# Substitutions in a nanobody directed at a glycosyl transferase family 1 domain-containing protein

The target is a glycosyl transferase family 1 domain-containing protein from an Acidobacteriota bacterium.

Target sequence: MPSSFVSRPQVPRPRGAPFTLLWVGRMQPRKALPLALEVLAETKDLNARLLIAGEGEMRGGWENYAKRLNLGDKVEFLGQIPWNEMCRLYQSADALLFTSLRDSFGTQVLEAMGHSLPILTLDHQGVGTFVPSAAGIKVPVTSPRQTLAGLADGIRRLALFPKERRKMGQAALAYAQTQTWERRAERMSNLYAEVHAHSSSS

Starting nanobody, numbered sequentially rather than by an antibody scheme: QVQLQESGGGLVQAGGSLRLSCAASGYTTSDLFAGWYRQAPGKEREFVAAISSKDSSTYADSVKGRFTISRDNAKNTVYLQMNSLKPEDTAVYYCAAALATDIDYEYWGQGTQVTVSS

A model of the two together, with the target as the first chain:
Amino acid sequence: MPSSFVSRPQVPRPRGAPFTLLWVGRMQPRKALPLALEVLAETKDLNARLLIAGEGEMRGGWENYAKRLNLGDKVEFLGQIPWNEMCRLYQSADALLFTSLRDSFGTQVLEAMGHSLPILTLDHQGVGTFVPSAAGIKVPVTSPRQTLAGLADGIRRLALFPKERRKMGQAALAYAQTQTWERRAERMSNLYAEVHAHSSSS
Amino acid sequence: QVQLQESGGGLVQAGGSLRLSCAASGYTTSDLFAGWYRQAPGKEREFVAAISSKDSSTYADSVKGRFTISRDNAKNTVYLQMNSLKPEDTAVYYCAAALATDIDYEYWGQGTQVTVSS
């Protein structure tokens, strides 16, 4: 469930300020941070950076991989971020990059949408079904090379067309607002009332 | 700074073809990320196609296989070849561009009308 809802200002950043991607997750092989690192390596011409929040068994190996890709200051491993600081991190980012290869739901995805972040993700049965098409860019999972190119094009589109990006962020926020506990509880209450009515009439 | 001028719009029968051109001026490098958007009457502006400075291209699902984006760096021009046109393609087509190093600065043309009759 999103913990807060934040609209974003519609003003350009100062010239020279980078586009900030956010990756959030446990550092397990399935989460596939290396794909995000490779996408950043493919887009070095773009004034962009990647902030990485989370910990896990793969951190050391993935830091070494980032060094091999010569990503330098474009990548920052932040470690575990306390919940109260995560809200500021979502607000400081321009988009969420979600690279998990197999996940049906990502809490970080819903929280990012609650902060008006558009989602760049893979288009598979899990998260691809969850994220509305209006709220981001969903890249087909095909060959590794084609998938990487699709993610790279997605980053460029999000970074370089701010009106479209902000519209996607507004759609993300609107979707997140339909996912509150109050709305979920109301739907369950209506379902119970409907079931009771049908049982009584039979 | 960067100025964009579209041309090539017009009236065409369904199944026909058009080629849109977008000439960029006030900037001469090949670092331009360019794209086409369209807006039909009563609808919101939607993404059509984009091409990166490295000639990687992407398309909206509704036009994939029918439209091709390309660029000629010597002429500072981006093209949209539109084949197998449908009445649903009727819209004002806008060229958009940005520099990869200059985040949040996008440029737009004035638009060119494409009308596809049934």

All structures and changes in binding described here are computational predictions, not measurements.

## D104W

The first candidate places tryptophan at D104 in the binder's CDR3. The aspartate forms salt bridges with target R13 and R165, hydrogen-bonds to the R13 backbone and lies against P12 and P162. The substitution is predicted to destabilize the complex severely, and the starting design remains the reference. No reliable bound arrangement emerges, plausibly because a bulky, neutral ring cannot replace a carboxylate paired with arginines.

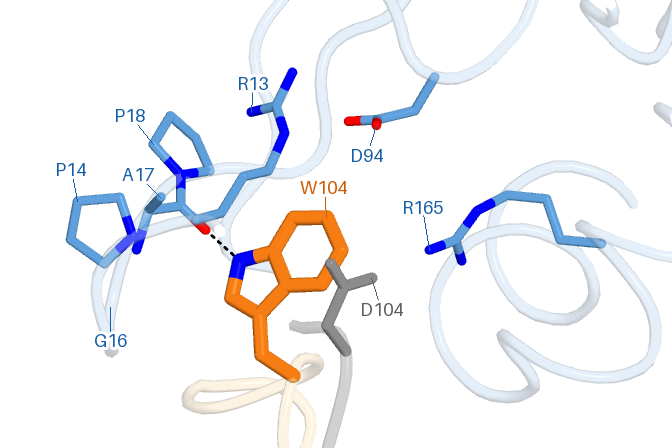
D104W near target R13, P18, D94 and R165, with the old side chain gray, the new one orange and target residues blue. Dashes in these pictures mark polar contacts in a single prediction; the discussion ignores those that don't recur across predictions.

## K54H

Histidine replaces K54 in CDR2, a lysine that only grazes target E42, D45 and R156. Predicted binding is far weaker, and the lysine stays. The model cannot place this candidate with confidence, an effect that the lysine's slight contacts do not explain.

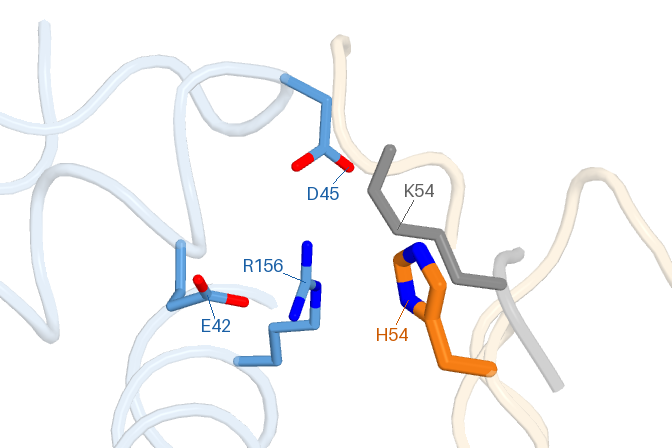
K54H beside target E42, D45 and R156.

## K54D

The same lysine, at the edge of target E42, D45 and R156, now becomes aspartate. The modelled interface deteriorates, leaving the reference unchanged. The aspartate does form a salt bridge with target R156, and binder S53 gains a hydrogen bond to target D45. These gains may be outweighed by losing a positive charge near E42 and D45, which a largely neutral histidine would also give up.

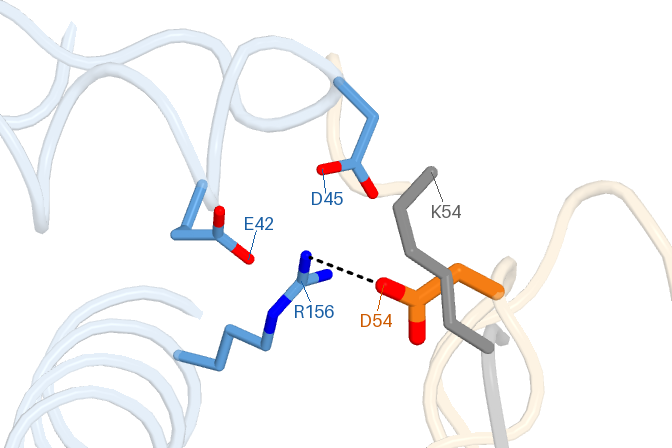
K54D with target E42, D45 and R156.

## A100T

Threonine replaces A100 in CDR3, which rests on target L46 and shares a main-chain hydrogen bond with N47. This candidate is expected to be a stronger binder and becomes the reference. T100 keeps both interactions, while also contacting target D45 and hydrogen-bonding to its backbone; binder D104 loses contact with target P12. The benefit probably comes from a small polar side chain reaching a backbone group that alanine cannot engage.

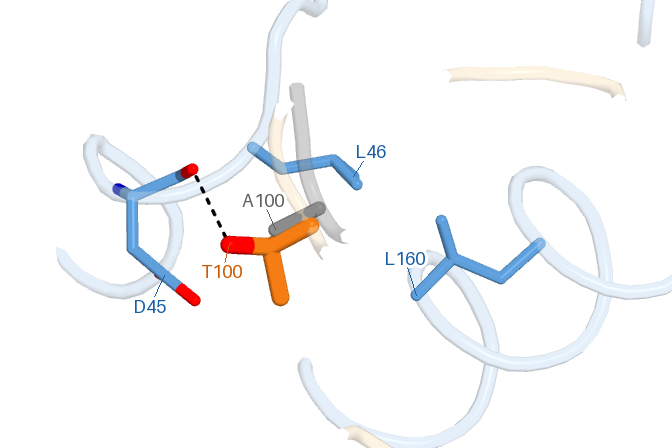
A100T among target D45, L46 and L160.

## Y105S

Y105 in CDR3, which lies against target R15, is shortened to serine. The modelled interaction gets weaker, so the reference keeps its tyrosine. S105 only skims target R15 and L160. Binder I103 gains contact with L160, but T100 loses its hold on target D45, and binder S52 no longer rests on target R156. Removing the ring seems to cost both its own packing and some support elsewhere in the loop.

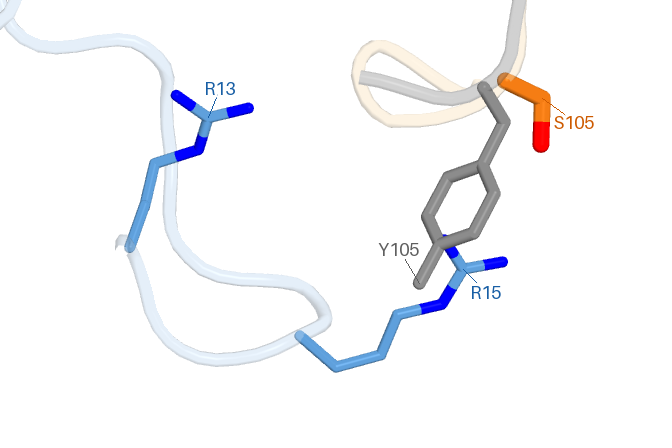
Y105S near target R13 and R15.

## L99I, D102E and I103V

Three CDR3 residues change together. In the reference, L99 is marginally in contact with target L160, D102 forms a salt bridge with target R15, and I103 sits against target R13, F19 and L46. The combination is predicted to stabilize the complex, and all three substitutions are carried forward.

I99 remains peripheral, while E102 lacks the salt bridge and only brushes target L160. V103 contacts target R13, F19 and N47, and binder T100 shifts from target L46 to L160. The loop may settle more favorably as a whole, but the contacts offer no clear explanation and no single substitution can take the credit.

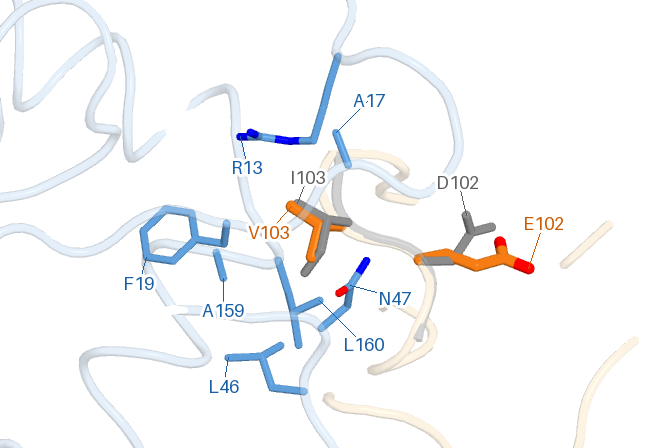
I103V and D102E with target R13, F19, L46, N47 and L160.

## S52Y, S56L and A98T

This candidate enlarges three small binder residues: S52, which touches target R156; S56, which hydrogen-bonds to target D153; and A98, which rests on target L160. It is expected to be a much weaker binder and is set aside. The model finds no dependable placement for it. Crowding and loss of the S56 hydroxyl are possible causes, though the individual effects cannot be separated.

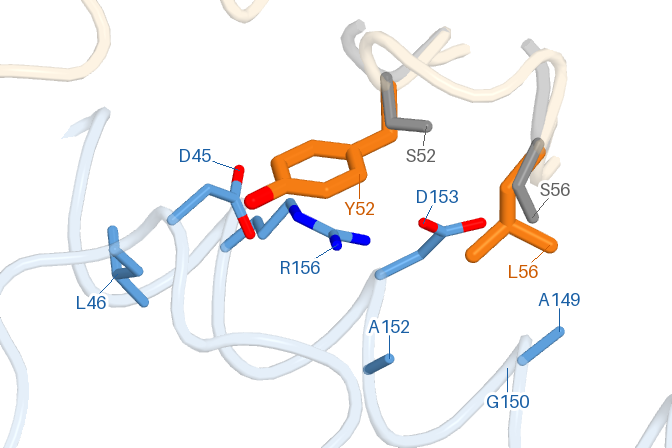
S52Y and S56L laid onto the reference pose, near target A149, D153 and R156.

## T58V, T100V and V103M

Two binder threonines become valine, and V103 becomes methionine. Beforehand, T58 contacts target D153, T100 bonds to the target D45 backbone and touches L160, and V103 meets target R13, F19 and N47. The modelled interface deteriorates sharply, and the reference stands.

V58 has no persistent partner. V100 lies against target D45 and L46 without the hydrogen bond. M103 reaches target F19, L46, N47 and L160, but neither it nor binder D104 packs against target R13 any longer. The missing hydroxyls and the longer side chain at 103 could each contribute.

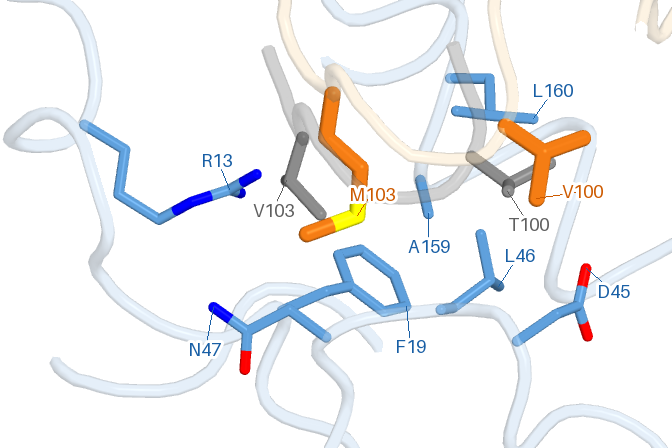
V103M and T100V among target R13, F19, D45, L46, N47 and L160.

## Y105S alongside I99, E102 and V103

Serine again replaces binder Y105, which in the present reference has no packing against target R15 and only grazes R13. Predicted binding is stronger, and this candidate becomes the reference.

S105 forms a main-chain hydrogen bond with target L160. Binder F33 gains contact with target D153, binder A98 with target F161, and the T100 backbone bonds to target R156. Binder K54 is no longer close to the like charge of R156, although the contacts of binder Y37 with F161 and binder S52 with R156 are lost. A likely reading is that once the tyrosine has little packing to lose, a small residue lets the loop backbone approach the target. This would explain why the same substitution has opposite effects in two backgrounds.

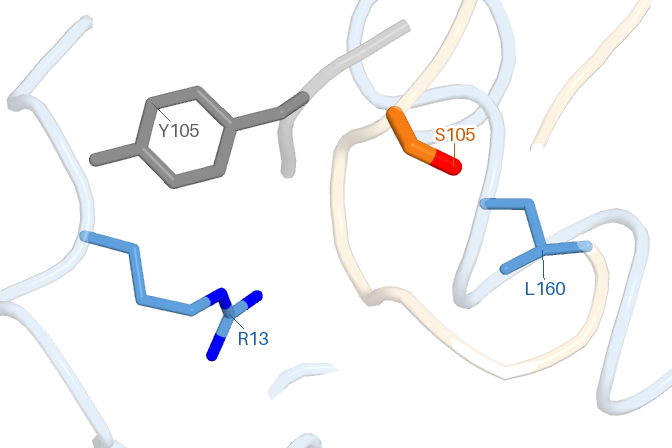
Y105S beside target R13 and L160.

## I99V

Binder I99, only lightly in touch with target L160, is trimmed to valine. Predicted binding is essentially unchanged, and I99 is retained. V99 is just as peripheral, and binder T100 gains a hydrogen bond to target R156 without evident benefit. The deleted methyl group apparently contributes little.

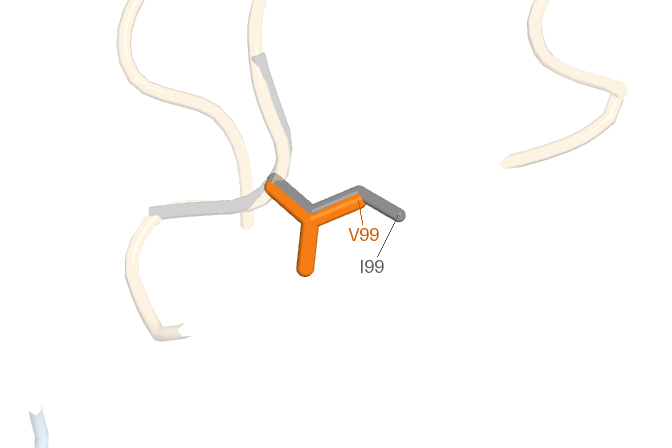
I99V, with no target residue close enough to be drawn.

## D104F

Phenylalanine replaces binder D104, which pairs with target R13 and R165, touches P162 and shares a main-chain hydrogen bond with A159. The modelled interaction gets much weaker, so the aspartate stays.

F104 keeps the main-chain bond and lies against target R13, P18, F19, D94 and R165, but cannot form salt bridges. Other contacts rearrange, with binder T100 losing its bond to target R156 and binder T101 its contact with target D45. Together with D104W, this suggests that aromatic packing is no replacement for negative charge here.

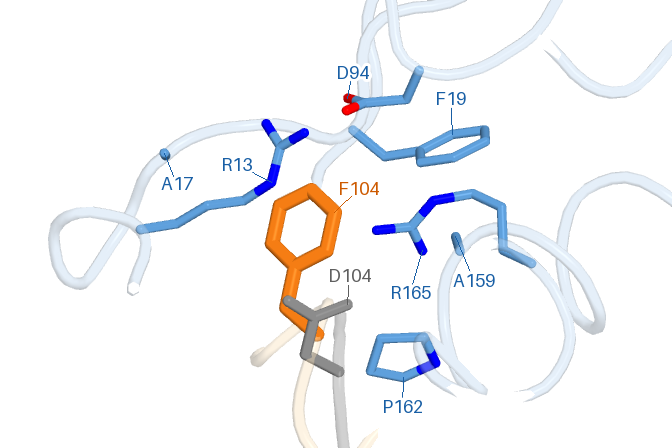
D104F among target R13, F19, D94, A159, P162 and R165.

## T29V, F33M and V103I

In CDR1, T29 has no lasting contact with the target, whereas F33 spans target D153, R156, R157, L160 and F161. They become valine and methionine, while binder V103, against target R13, F19 and L46, reverts to isoleucine. The modelled interface is about as favorable as before, and the reference is kept.

V29 remains unengaged, M33 covers the same residues as phenylalanine, and I103 meets target R13, P18, F19 and N47. These hydrophobic exchanges appear tolerated, although opposing effects could be cancelling.

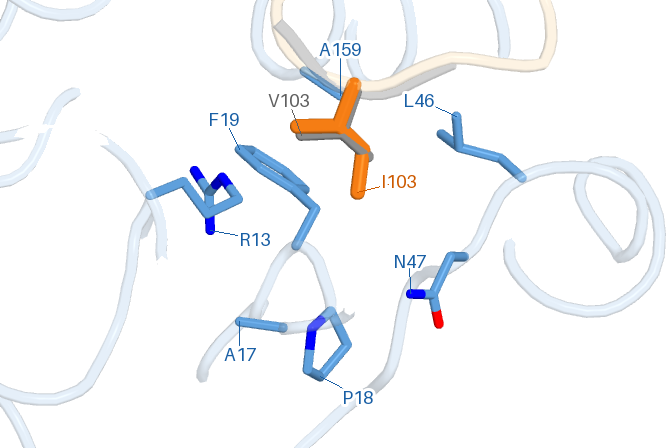
V103I near target R13, P18, F19, L46 and N47.

## S56R

Arginine replaces S56, the CDR2 residue that hydrogen-bonds to target D153. The predicted stability of the complex hardly moves, and serine remains in the reference. R56 forms a salt bridge with D153 and touches target A149. The cost of ordering and desolvating a long, charged side chain may offset these contacts.

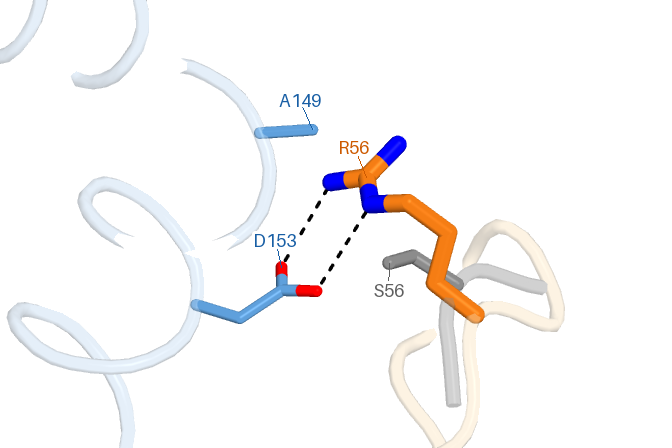
S56R with target A149 and D153.

## S52I, S56T and I99Y

Of the binder residues changed here, S56 hydrogen-bonds to target D153, while S52 and I99 merely brush target D153 and L160, respectively. Predicted binding is far weaker, and none of the substitutions is kept.

I52 now rests against D153, T56 fails to keep the hydrogen bond, and binder F33 loses its contact with the same aspartate. Y99 stays marginal. Placing a hydrophobic group against a carboxylate while removing its polar partner may be costly, but the tyrosine cannot be excluded as a cause.

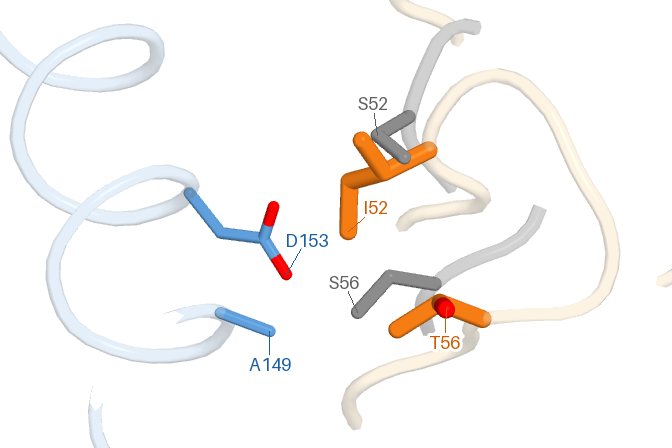
S56T and S52I beside target A149 and D153.

## S56L, A98K and D104V

This candidate alters binder S56, bonded to target D153; binder A98, seated on target L160 and F161; and binder D104, the partner of target R13 and R165. The set is predicted to destabilize the complex greatly and is not adopted. No trustworthy bound structure results. Leucine and valine cannot make the original side-chain bonds, and lysine brings bulk and charge to a hydrophobic patch, so any of the three could be responsible.

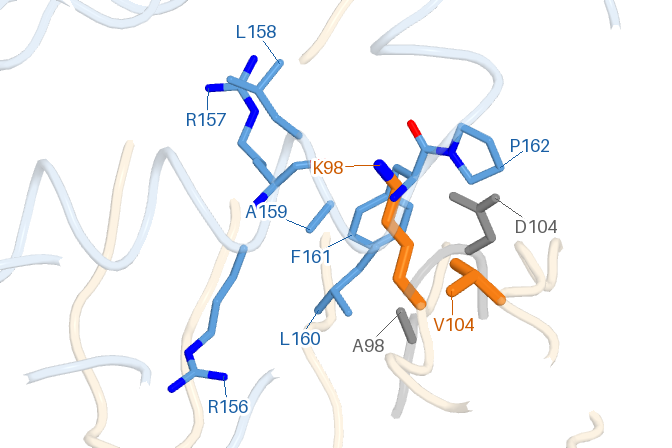
D104V and A98K laid onto the reference pose, near target A159, L160, F161 and P162.

## V103W

Tryptophan replaces binder V103, which nestles against target R13, F19 and L46. The result is expected to be a far weaker binder, and valine is retained. Its position on the target is too uncertain to assign contacts. A site that accepts valine or isoleucine probably lacks room for an indole ring.

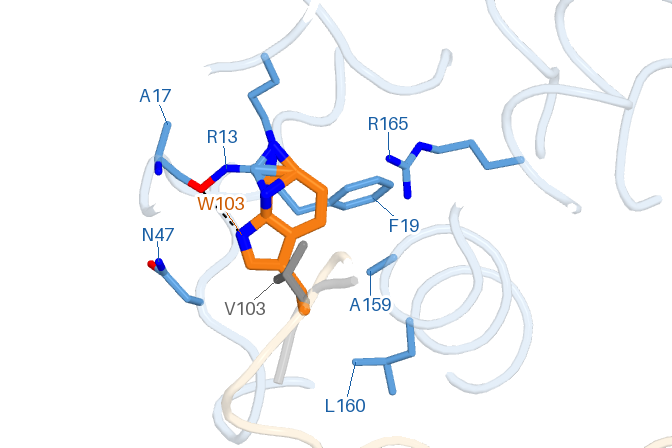
V103W among target R13, F19, N47, A159, L160 and R165.

## The resulting design and what the target favors

The best design overall carries L99I, A100T, D102E, I103V and Y105S, all in CDR3. Its predicted binding is far stronger than that of the starting nanobody, and its interface is modelled with confidence.

Final sequence: QVQLQESGGGLVQAGGSLRLSCAASGYTTSDLFAGWYRQAPGKEREFVAAISSKDSSTYADSVKGRFTISRDNAKNTVYLQMNSLKPEDTAVYYCAAAITTEVDSEYWGQGTQVTVSS

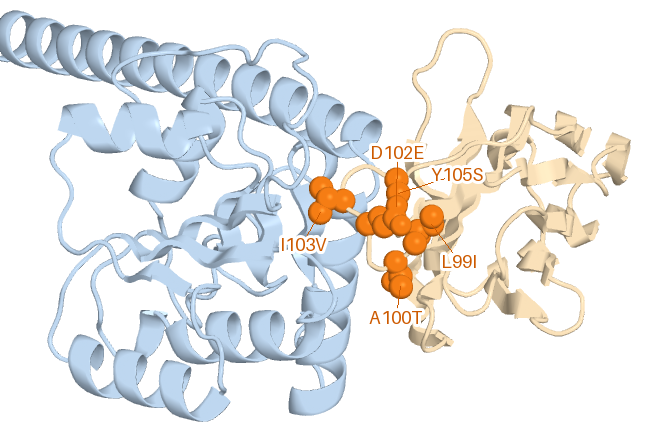
The final complex, with the target pale blue, the binder pale orange and side chains that differ from the start as orange spheres.

The predictions favor a binder that covers target L160 and F161 with hydrophobic side chains and meets the surrounding charges with polar partners. Binder F33 and the small A98 provide that cover, with methionine apparently tolerated at 33. The framework also takes part, through Y37 with target E164, E44 and the R45 backbone with target K167, and F47 with target R157. Binder E106 lies along target L160 to K163. Neither it nor these framework residues is varied, so their preferences are untested.

Within CDR3, the clearest predicted preference is for aspartate at 104, facing target R13 and R165. Position 103 suits a compact, branched hydrophobic residue against target F19, and position 100 favors threonine over alanine. Serine at 105 allows a main-chain bond to target L160, but is favored only in the loop that also carries I99, E102 and V103. In CDR2, the predictions favor lysine at 54 and a side chain at 56 that bonds to target D153, as serine and arginine do.

The predictions disfavor aromatic residues at binder position 104, tryptophan at 103, and histidine or aspartate at 54. Larger residues at 52 and 98, and leucine at 56, also look unfavorable, though that evidence comes only from combined substitutions.